# Redesigning a nanobody against an Escherichia fimbrial protein

The target, a fimbrial protein from Escherichia: MLSKKNAIIPTTGISEYAFWCIIELCSVRSDKVIKALYEYMVLKHSRNVSCNNNGVSNGYFGCCLAKVEHVIRIVEELLSHHNGAAKKEDLAVIEK

The starting nanobody, numbered sequentially rather than by an antibody scheme: EVQLVESGGGLVQAGGSLRLSCVASGISFSERFKAWYRQPPGNERDWVATIYGSFKVPADSVKGRFTVSRDNAKNTLYLQMNSLEPEDTATYYCWDIRLGIWGQGTLVTVSS

A model of the two together, with the target as the first chain:
Amino acid sequence: MLSKKNAIIPTTGISEYAFWCIIELCSVRSDKVIKALYEYMVLKHSRNVSCNNNGVSNGYFGCCLAKVEHVIRIVEELLSHHNGAAKKEDLAVIEK
Amino acid sequence: EVQLVESGGGLVQAGGSLRLSCVASGISFSERFKAWYRQPPGNERDWVATIYGSFKVPADSVKGRFTVSRDNAKNTLYLQMNSLEPEDTATYYCWDIRLGIWGQGTLVTVSS
Repeated sequence: MLSKKNAIIPTTGISEYAFWCIIELCSVRSDKVIKALYEYMVLKHSRNVSCNNNGVSNGYFGCCLAKVEHVIRIVEELLSHHNGAAKKEDLAVIEK
Repeated sequence: EVQLVESGGGLVQAGGSLRLSCVASGISFSERFKAWYRQPPGNERDWVATIYGSFKVPADSVKGRFTVSRDNAKNTLYLQMNSLEPEDTATYYCWDIRLGIWGQGTLVTVSS
């Protein structure tokens, strides 16, 4: 579980670049639900509007959104681990 | 081996038009996500427009003025830029996540 203070990739208001990177990592492949996710996460439309605009059921959207959110959490864990290790290495070099 | 080559940039007066091209070599563009980005002088790279299948989304700042398109037979991505403004001055890059690379870009300078 990631702290909001540590979040780099927001689940809504995500940038174009980050959204498409995350989608490429996900197993979600339906064009309709990908467009609905884009409207929800990037354009910040409501979930109902995003689903209705693209002919996607709320349940299916919810399932796919959970997959996307899971990938985001794992990516942020990986980034947090990498940045922590890099900072420790930098500090060790300086103190020596 | 794999390259993205942008072209079509140049000097243009405000209100003018340009069409940028991006040719991929060494690999075929997919039908999936592709985008144009731009980097104004001294600033960070900003998103311009995305194409995904038949789905096209321009950034708000260029909506109604710029249109992204592609020709898969020519392995080429296009950006049609109309009603150009001095604020559009930037180096323009095409991008495809599956290729994992950036090209050298093509410079667009819009004079008033």

Every structure and every change in binding described here was predicted by computation, not measured.

## Step 1: Trp95→Leu

The replacement Trp95→Leu, in the binder's CDR3 loop, was predicted to stabilize the complex. The starting design had no reliable placement on the target, whereas the variant settled with Leu95 against target Tyr17. The smaller hydrophobic side chain may have fitted where the bulky indole could not. This variant became the best design so far.

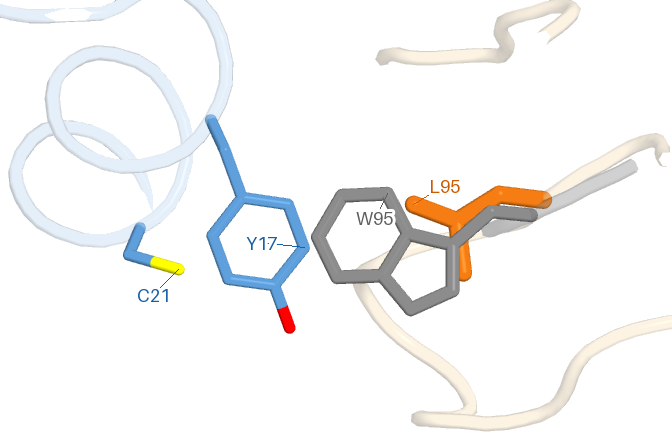
Trp95→Leu near target Tyr17 and Cys21, with the old side chain in gray, the new one in orange and target residues in blue. Throughout, dashed lines are the polar contacts of just the one model drawn; the discussion ignores those that don't recur across predictions.

## Step 2: Arg32→Pro and Leu95→Ile

With Arg32→Pro in CDR1 and Leu95→Ile in CDR3, predicted affinity fell. Binder Arg32 had formed a salt bridge with target Glu24, although it also lay near the like charge of target Arg29, and Leu95 had rested on target Tyr17. The variant could not be placed with confidence. Proline may have constrained the loop, or isoleucine's branching may have fitted poorly; neither was kept.

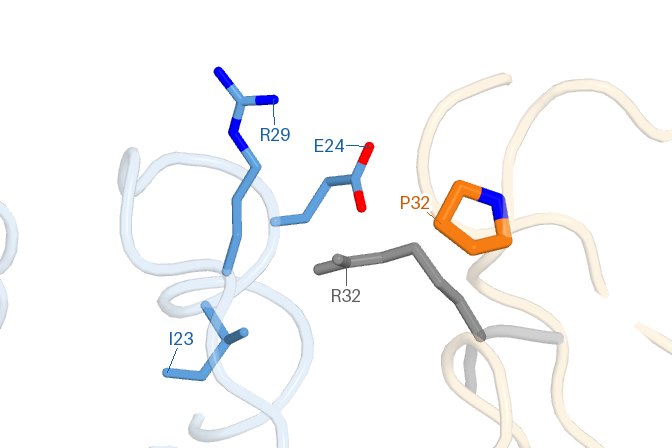
Arg32→Pro beside target Ile23, Glu24 and Arg29.

## Step 3: Lys34→Met and Val57→Met

Combining Lys34→Met in CDR1 with Val57→Met in CDR2 improved predicted binding. Position 34 made no lasting target contact before or after. Val57 had packed on target Tyr38, and the longer, flexible Met57 also reached Trp20 and Lys35.

The binder shifted as well, bringing its Phe33 onto target Ile23, Glu24 and Arg29. Binder Arg32 lost its salt bridge to target Glu24 but escaped the like charge of Arg29, and binder Thr50 lost a hydrogen bond to target Glu16. Although Met57 offered the more visible explanation, neither replacement was tested alone. Both were carried forward.

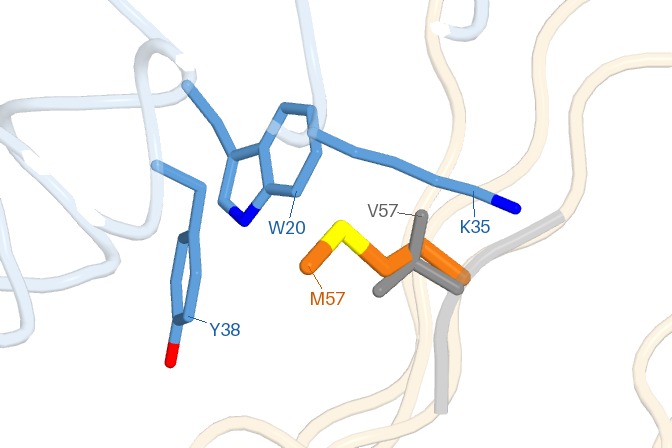
Val57→Met with target Trp20, Lys35 and Tyr38, the old binder superimposed on the new pose.

## Step 4: Gly53→Arg

Gly53→Arg in CDR2 was predicted to be deleterious and was discarded. Neither residue touched the target consistently, though binder Met57 lost contact with target Lys35. The contacts gave no clear explanation; perhaps the loop benefited from glycine's backbone freedom.

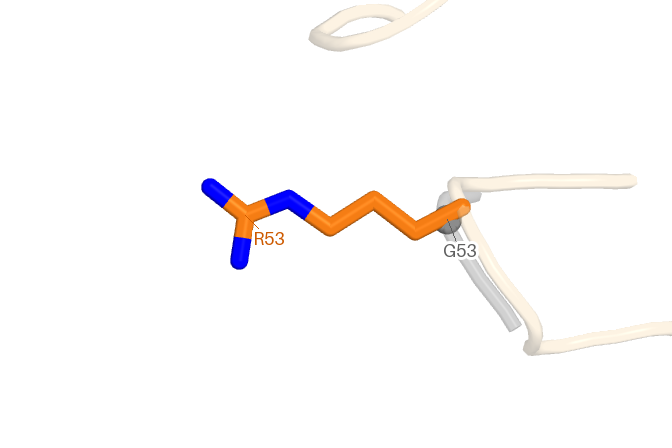
Gly53→Arg, with no target residue near enough to be drawn.

## Step 5: Ile97→Val

Predicted affinity fell sharply with Ile97→Val in CDR3. Ile97 had nestled against target Trp20, Cys21 and Glu24, and the valine variant had no dependable binding mode. Valine is just one carbon smaller, which suggested that this patch rewarded isoleucine's full reach. Ile97 stayed.

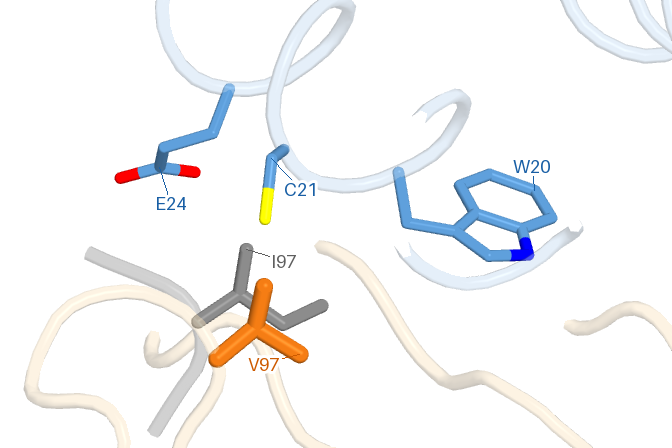
Ile97→Val against target Trp20, Cys21 and Glu24.

## Step 6: Thr50→Trp and Tyr52→Glu

The CDR2 pair Thr50→Trp and Tyr52→Glu was predicted to destabilize the complex severely. Thr50 had both hydrogen-bonded to and packed against target Trp20, while Tyr52 had leaned on target Arg29. No convincing pose remained. Tryptophan may have crowded the site, and glutamate, although opposite in charge to Arg29, lacked tyrosine's flat packing surface. Their effects could not be separated, and both were dropped.

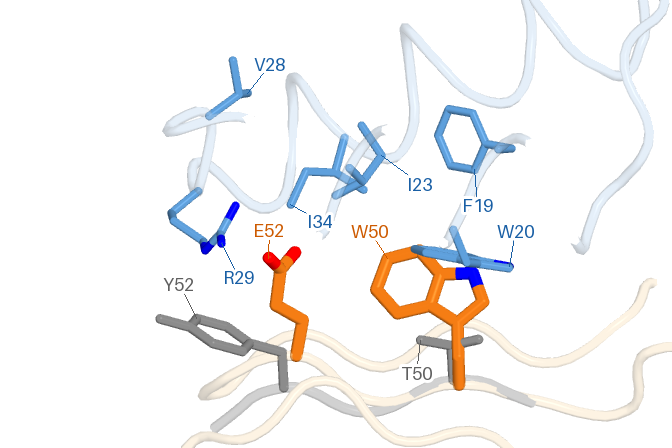
Thr50→Trp and Tyr52→Glu overlaid on the earlier pose, with target Phe19, Trp20, Ile23, Val28, Arg29 and Ile34.

## Step 7: Phe33→Gly

Phe33→Gly in CDR1 underperformed the best design so far in silico and was set aside. The phenyl ring had spanned target Trp20, Ile23, Glu24, Arg29 and Ile34, whereas glycine only grazed Glu24. Binder Tyr52 moved from target Arg29 onto Ile23 and Glu24, and binder Met57 left target Lys35. This rearrangement apparently did not make up for the missing hydrophobic side chain.

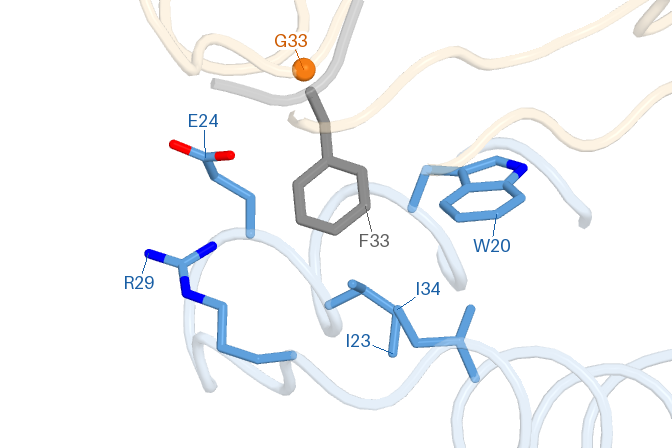
Phe33→Gly among target Trp20, Ile23, Glu24, Arg29 and Ile34.

## Step 8: Arg98→Tyr

Arg98→Tyr in CDR3 greatly reduced predicted binding. Arg98 had lain against target Glu24 and formed a salt bridge with it; with tyrosine, the binder's position became uncertain. A neutral ring can supply packing but cannot balance a carboxylate's charge, so the lost ion pair was a likely cause. Arginine was retained.

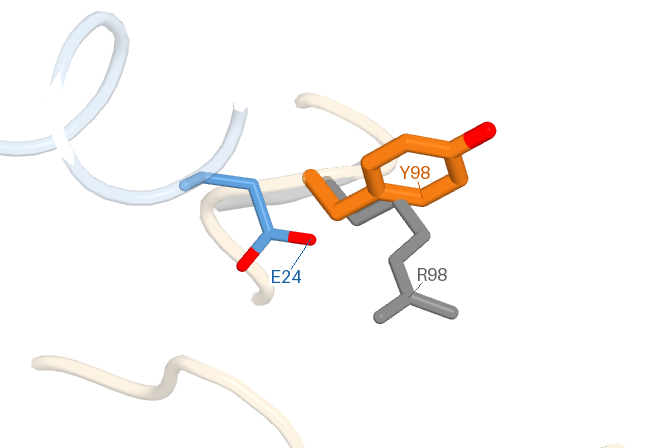
Arg98→Tyr near target Glu24, with the variant overlaid on the earlier pose.

## Step 9: Phe33→Ala and Arg98→Tyr

Together, Phe33→Ala and Arg98→Tyr were predicted to be strongly deleterious. Ala33 kept contact with target Glu24 but no longer reached Trp20, Ile23, Arg29 or Ile34. Tyr98 packed on Glu24 without a salt bridge, and binder Tyr52 traded target Arg29 for Ile23. Arg98→Tyr had been very costly alone, so alanine's share was unclear, but mere contact with Glu24 seemed insufficient. Neither replacement was adopted.

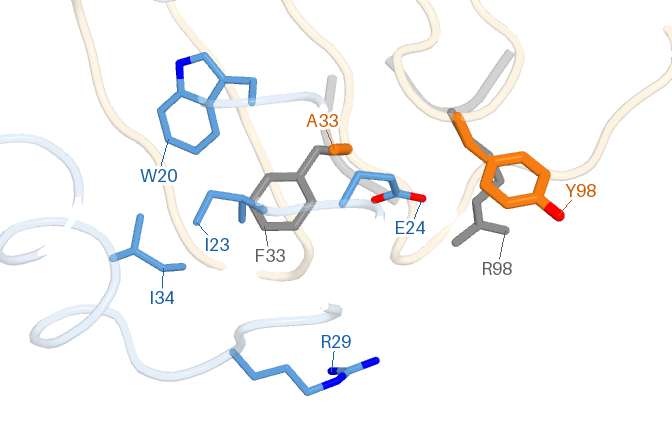
Phe33→Ala and Arg98→Tyr with target Trp20, Ile23, Glu24, Arg29 and Ile34.

## Step 10: Lys56→Asn and Ile97→Val

When Lys56→Asn in CDR2 accompanied Ile97→Val, predicted affinity fell steeply, and the pair was rejected. Lys56 had merely brushed target Lys35, whereas Ile97 had packed on target Trp20, Cys21 and Glu24. The variant lacked a trustworthy pose, as with valine alone. The shortened residue 97 was probably enough to account for this, and asparagine brought no rescue.

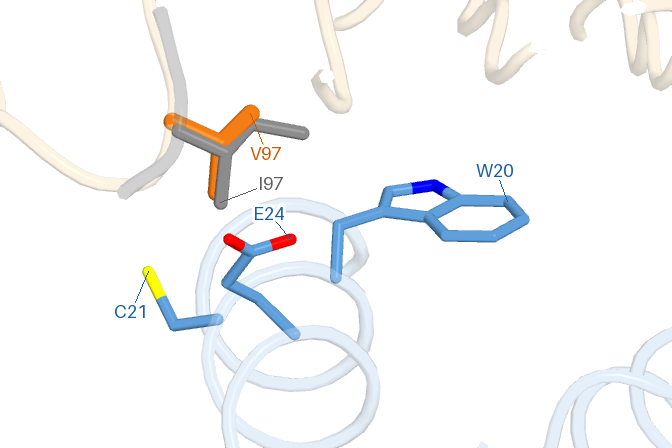
Ile97→Val beside target Trp20, Cys21 and Glu24.

## Step 11: Thr50→Ser

Thr50→Ser in CDR2 was predicted to destabilize the complex greatly. Threonine had given target Trp20 a hydrogen bond and a packing surface, and the serine variant found no well-defined position. Serine keeps the hydroxyl but lacks the methyl group, which may have filled space against the ring or oriented the hydrogen bond. Thr50 remained.

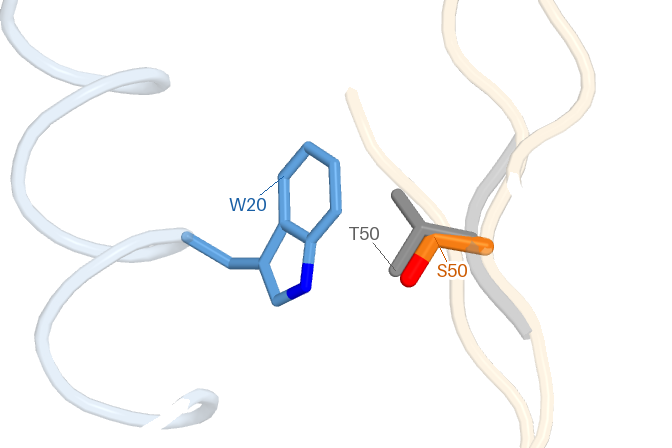
Thr50→Ser next to target Trp20, with the variant superimposed on the earlier pose.

## Step 12: Phe33→Leu

With Phe33→Leu in CDR1, predicted affinity rose. Leucine preserved the packing on target Trp20, Ile23 and Glu24 while giving up Arg29 and Ile34. Binder Tyr52 gained target Ile23, and binder Met57 lost target Lys35, so that contact seemed dispensable.

Alongside the glycine and alanine variants, this suggested that position 33 needed hydrophobic bulk, but that leucine fitted better than a ring, perhaps by leaving room for Tyr52. The variant became the best design so far.

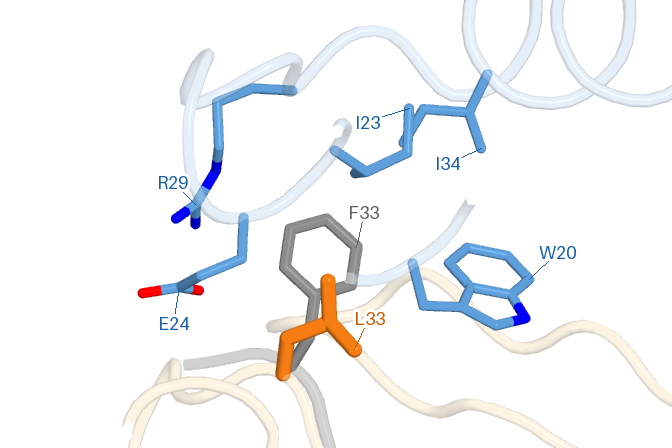
Phe33→Leu among target Trp20, Ile23, Glu24, Arg29 and Ile34.

## Step 13: Phe55→His

Phe55→His in CDR2 reduced predicted binding and was not kept. Phe55 had covered target Trp20, Asp31, Ile34 and Lys35, but histidine held only Asp31. Binder Tyr52 also changed partners, leaving target Ile23 and Arg29 to pack on Trp20 and hydrogen-bond to Asp31. The smaller, more polar ring probably suited the nonpolar surfaces of Trp20 and Ile34 less well.

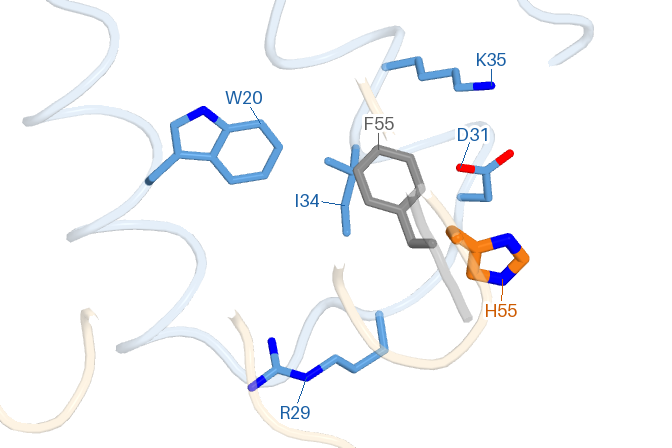
Phe55→His with target Trp20, Arg29, Asp31, Ile34 and Lys35.

## Step 14: Tyr52→Phe

The CDR2 replacement Tyr52→Phe underperformed in silico. The ring still met target Ile23 and Ile34, but the hydrogen bond and packing with Arg29 disappeared. Elsewhere, binder Ile97 gained target Tyr17, and binder Arg98 stopped packing on target Glu24. Because only a hydroxyl had been removed, its bond to Arg29 appeared to matter. Tyrosine stayed.

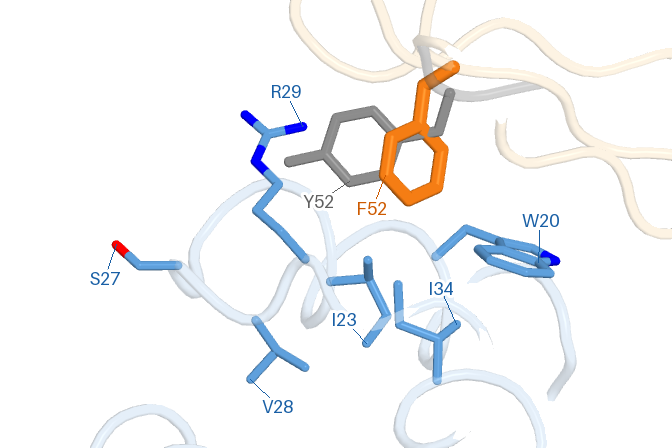
Tyr52→Phe with target Trp20, Ile23, Ser27, Val28, Arg29 and Ile34.

## Step 15: Tyr52→Lys and Ile97→Thr

Pairing Tyr52→Lys with Ile97→Thr was predicted to be deleterious. Lys52 gave up tyrosine's contacts with target Ile23, Arg29 and Ile34 and scarcely reached Val28. Thr97 retained target Cys21 and Glu24 but lost Trp20, and binder Tyr37 lost its hydrogen bond to the backbone of target Tyr17. Diminished nonpolar packing at either replaced position could have been responsible, and both replacements were discarded.

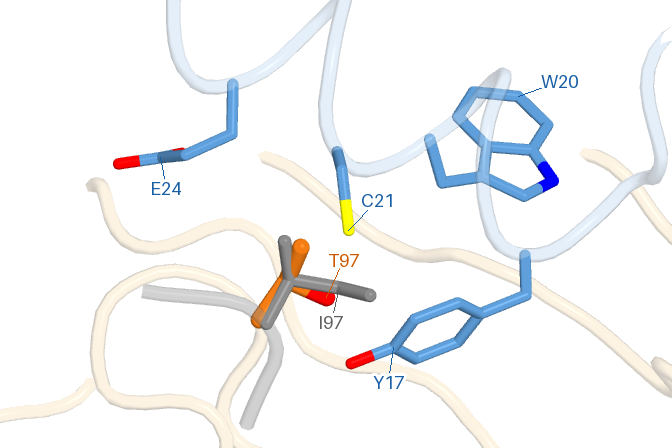
Ile97→Thr near target Tyr17, Trp20, Cys21 and Glu24.

## Step 16: Tyr52→Asp and Phe55→Asn

The variant with Tyr52→Asp and Phe55→Asn underperformed in silico by a wide margin. Between them, the original CDR2 rings had covered target Trp20, Ile23, Arg29, Asp31, Ile34 and Lys35. Without them, no credible arrangement emerged. Short polar side chains presumably could not replace so much aromatic surface, though each one's share was unknown. The rings were retained.

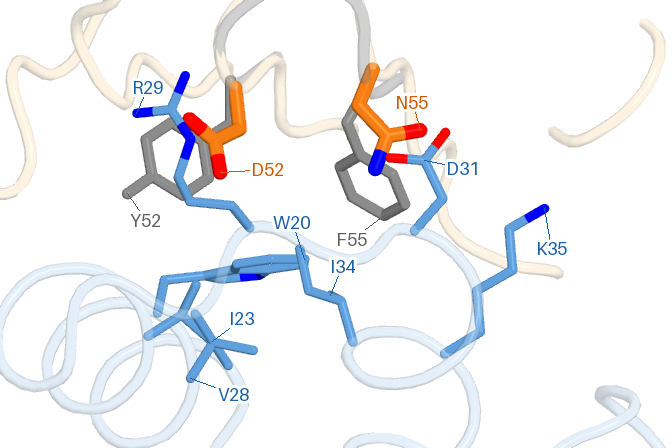
Tyr52→Asp and Phe55→Asn overlaid on the earlier pose, with target Trp20, Ile23, Val28, Arg29, Asp31, Ile34 and Lys35.

## Step 17: Gly53→Val

With Gly53→Val in CDR2, predicted affinity fell, so glycine was kept. Neither residue engaged the target steadily, and the contacts left the result unexplained. Since arginine had also been unfavorable here, the loop may have needed a backbone shape most accessible to glycine.

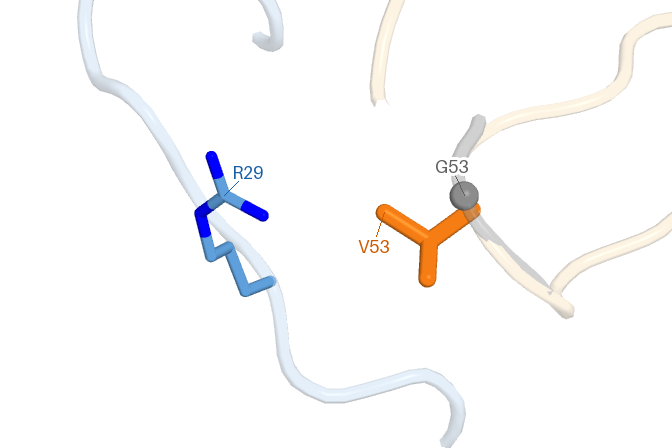
Gly53→Val near target Arg29.

## Step 18: Arg98→Asn

Arg98→Asn in CDR3 sharply reduced predicted binding and was rejected. Arginine had supplied packing and a salt bridge to target Glu24, while the asparagine variant could not be positioned reliably. A large neutral residue and a small one had now both fared poorly, pointing to a need for arginine's positive charge, perhaps along with its reach.

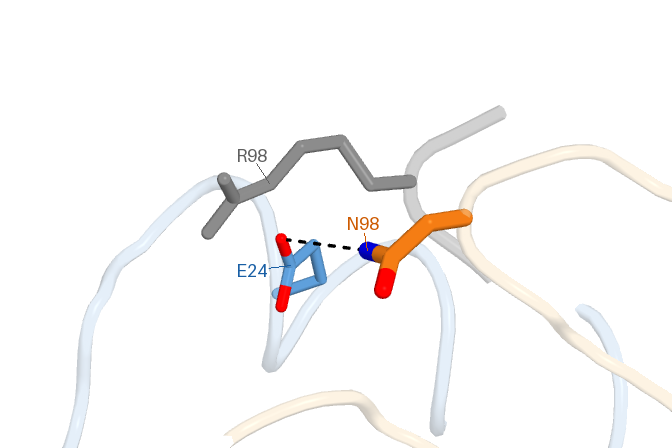
Arg98→Asn beside target Glu24.

## The final design and what the target wanted

The best design overall came from step 12: EVQLVESGGGLVQAGGSLRLSCVASGISFSERLMAWYRQPPGNERDWVATIYGSFKMPADSVKGRFTVSRDNAKNTLYLQMNSLEPEDTATYYCLDIRLGIWGQGTLVTVSS

It carried Phe33→Leu, Lys34→Met, Val57→Met and Trp95→Leu and far outperformed the starting design in silico, although confidence in its predicted interface was only moderate.

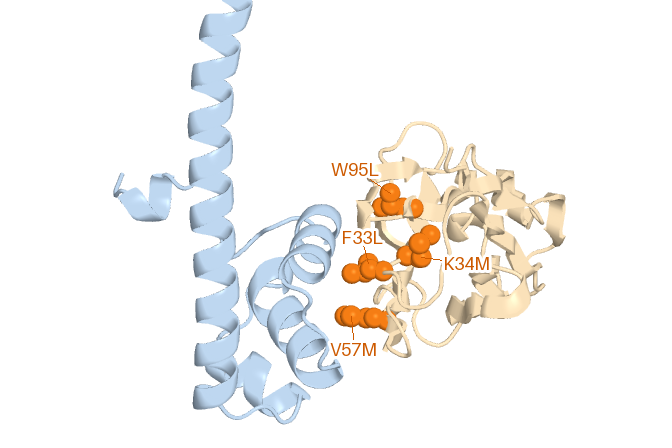
The whole final complex, with the target in pale blue, the binder in pale orange and side chains that differ from the start as orange spheres.

The predictions favored a binder that surrounded target Trp20 and its helical neighbors with well-fitted nonpolar surface: leucine at 33, phenylalanine at 55 and isoleucine at 97. Methionine at 57, introduced together with Met34, spanned target Trp20 and Tyr38, while leucine at 95 met target Tyr17. The binder's framework also took part, though it was never varied: Tyr37 and Trp102 lay against target Tyr17, and Trp47 against target Glu16, Trp20 and Tyr38.

The favored polar residues combined a specific bond with packing: binder Thr50 with target Trp20, binder Tyr52 with Arg29 in a target loop, and binder Arg98 with target Glu24. Glycine was preferred at binder position 53 despite making no steady contact.

In the binder, the predictions argued against removing the charge at 98, stripping the side chain from 33, restoring tryptophan at 95, or replacing the rings at 52 and 55 with more polar groups. Even the conservative Thr50→Ser, Ile97→Val and Tyr52→Phe reduced predicted binding, so chemical similarity was no guarantee of a fit against this target.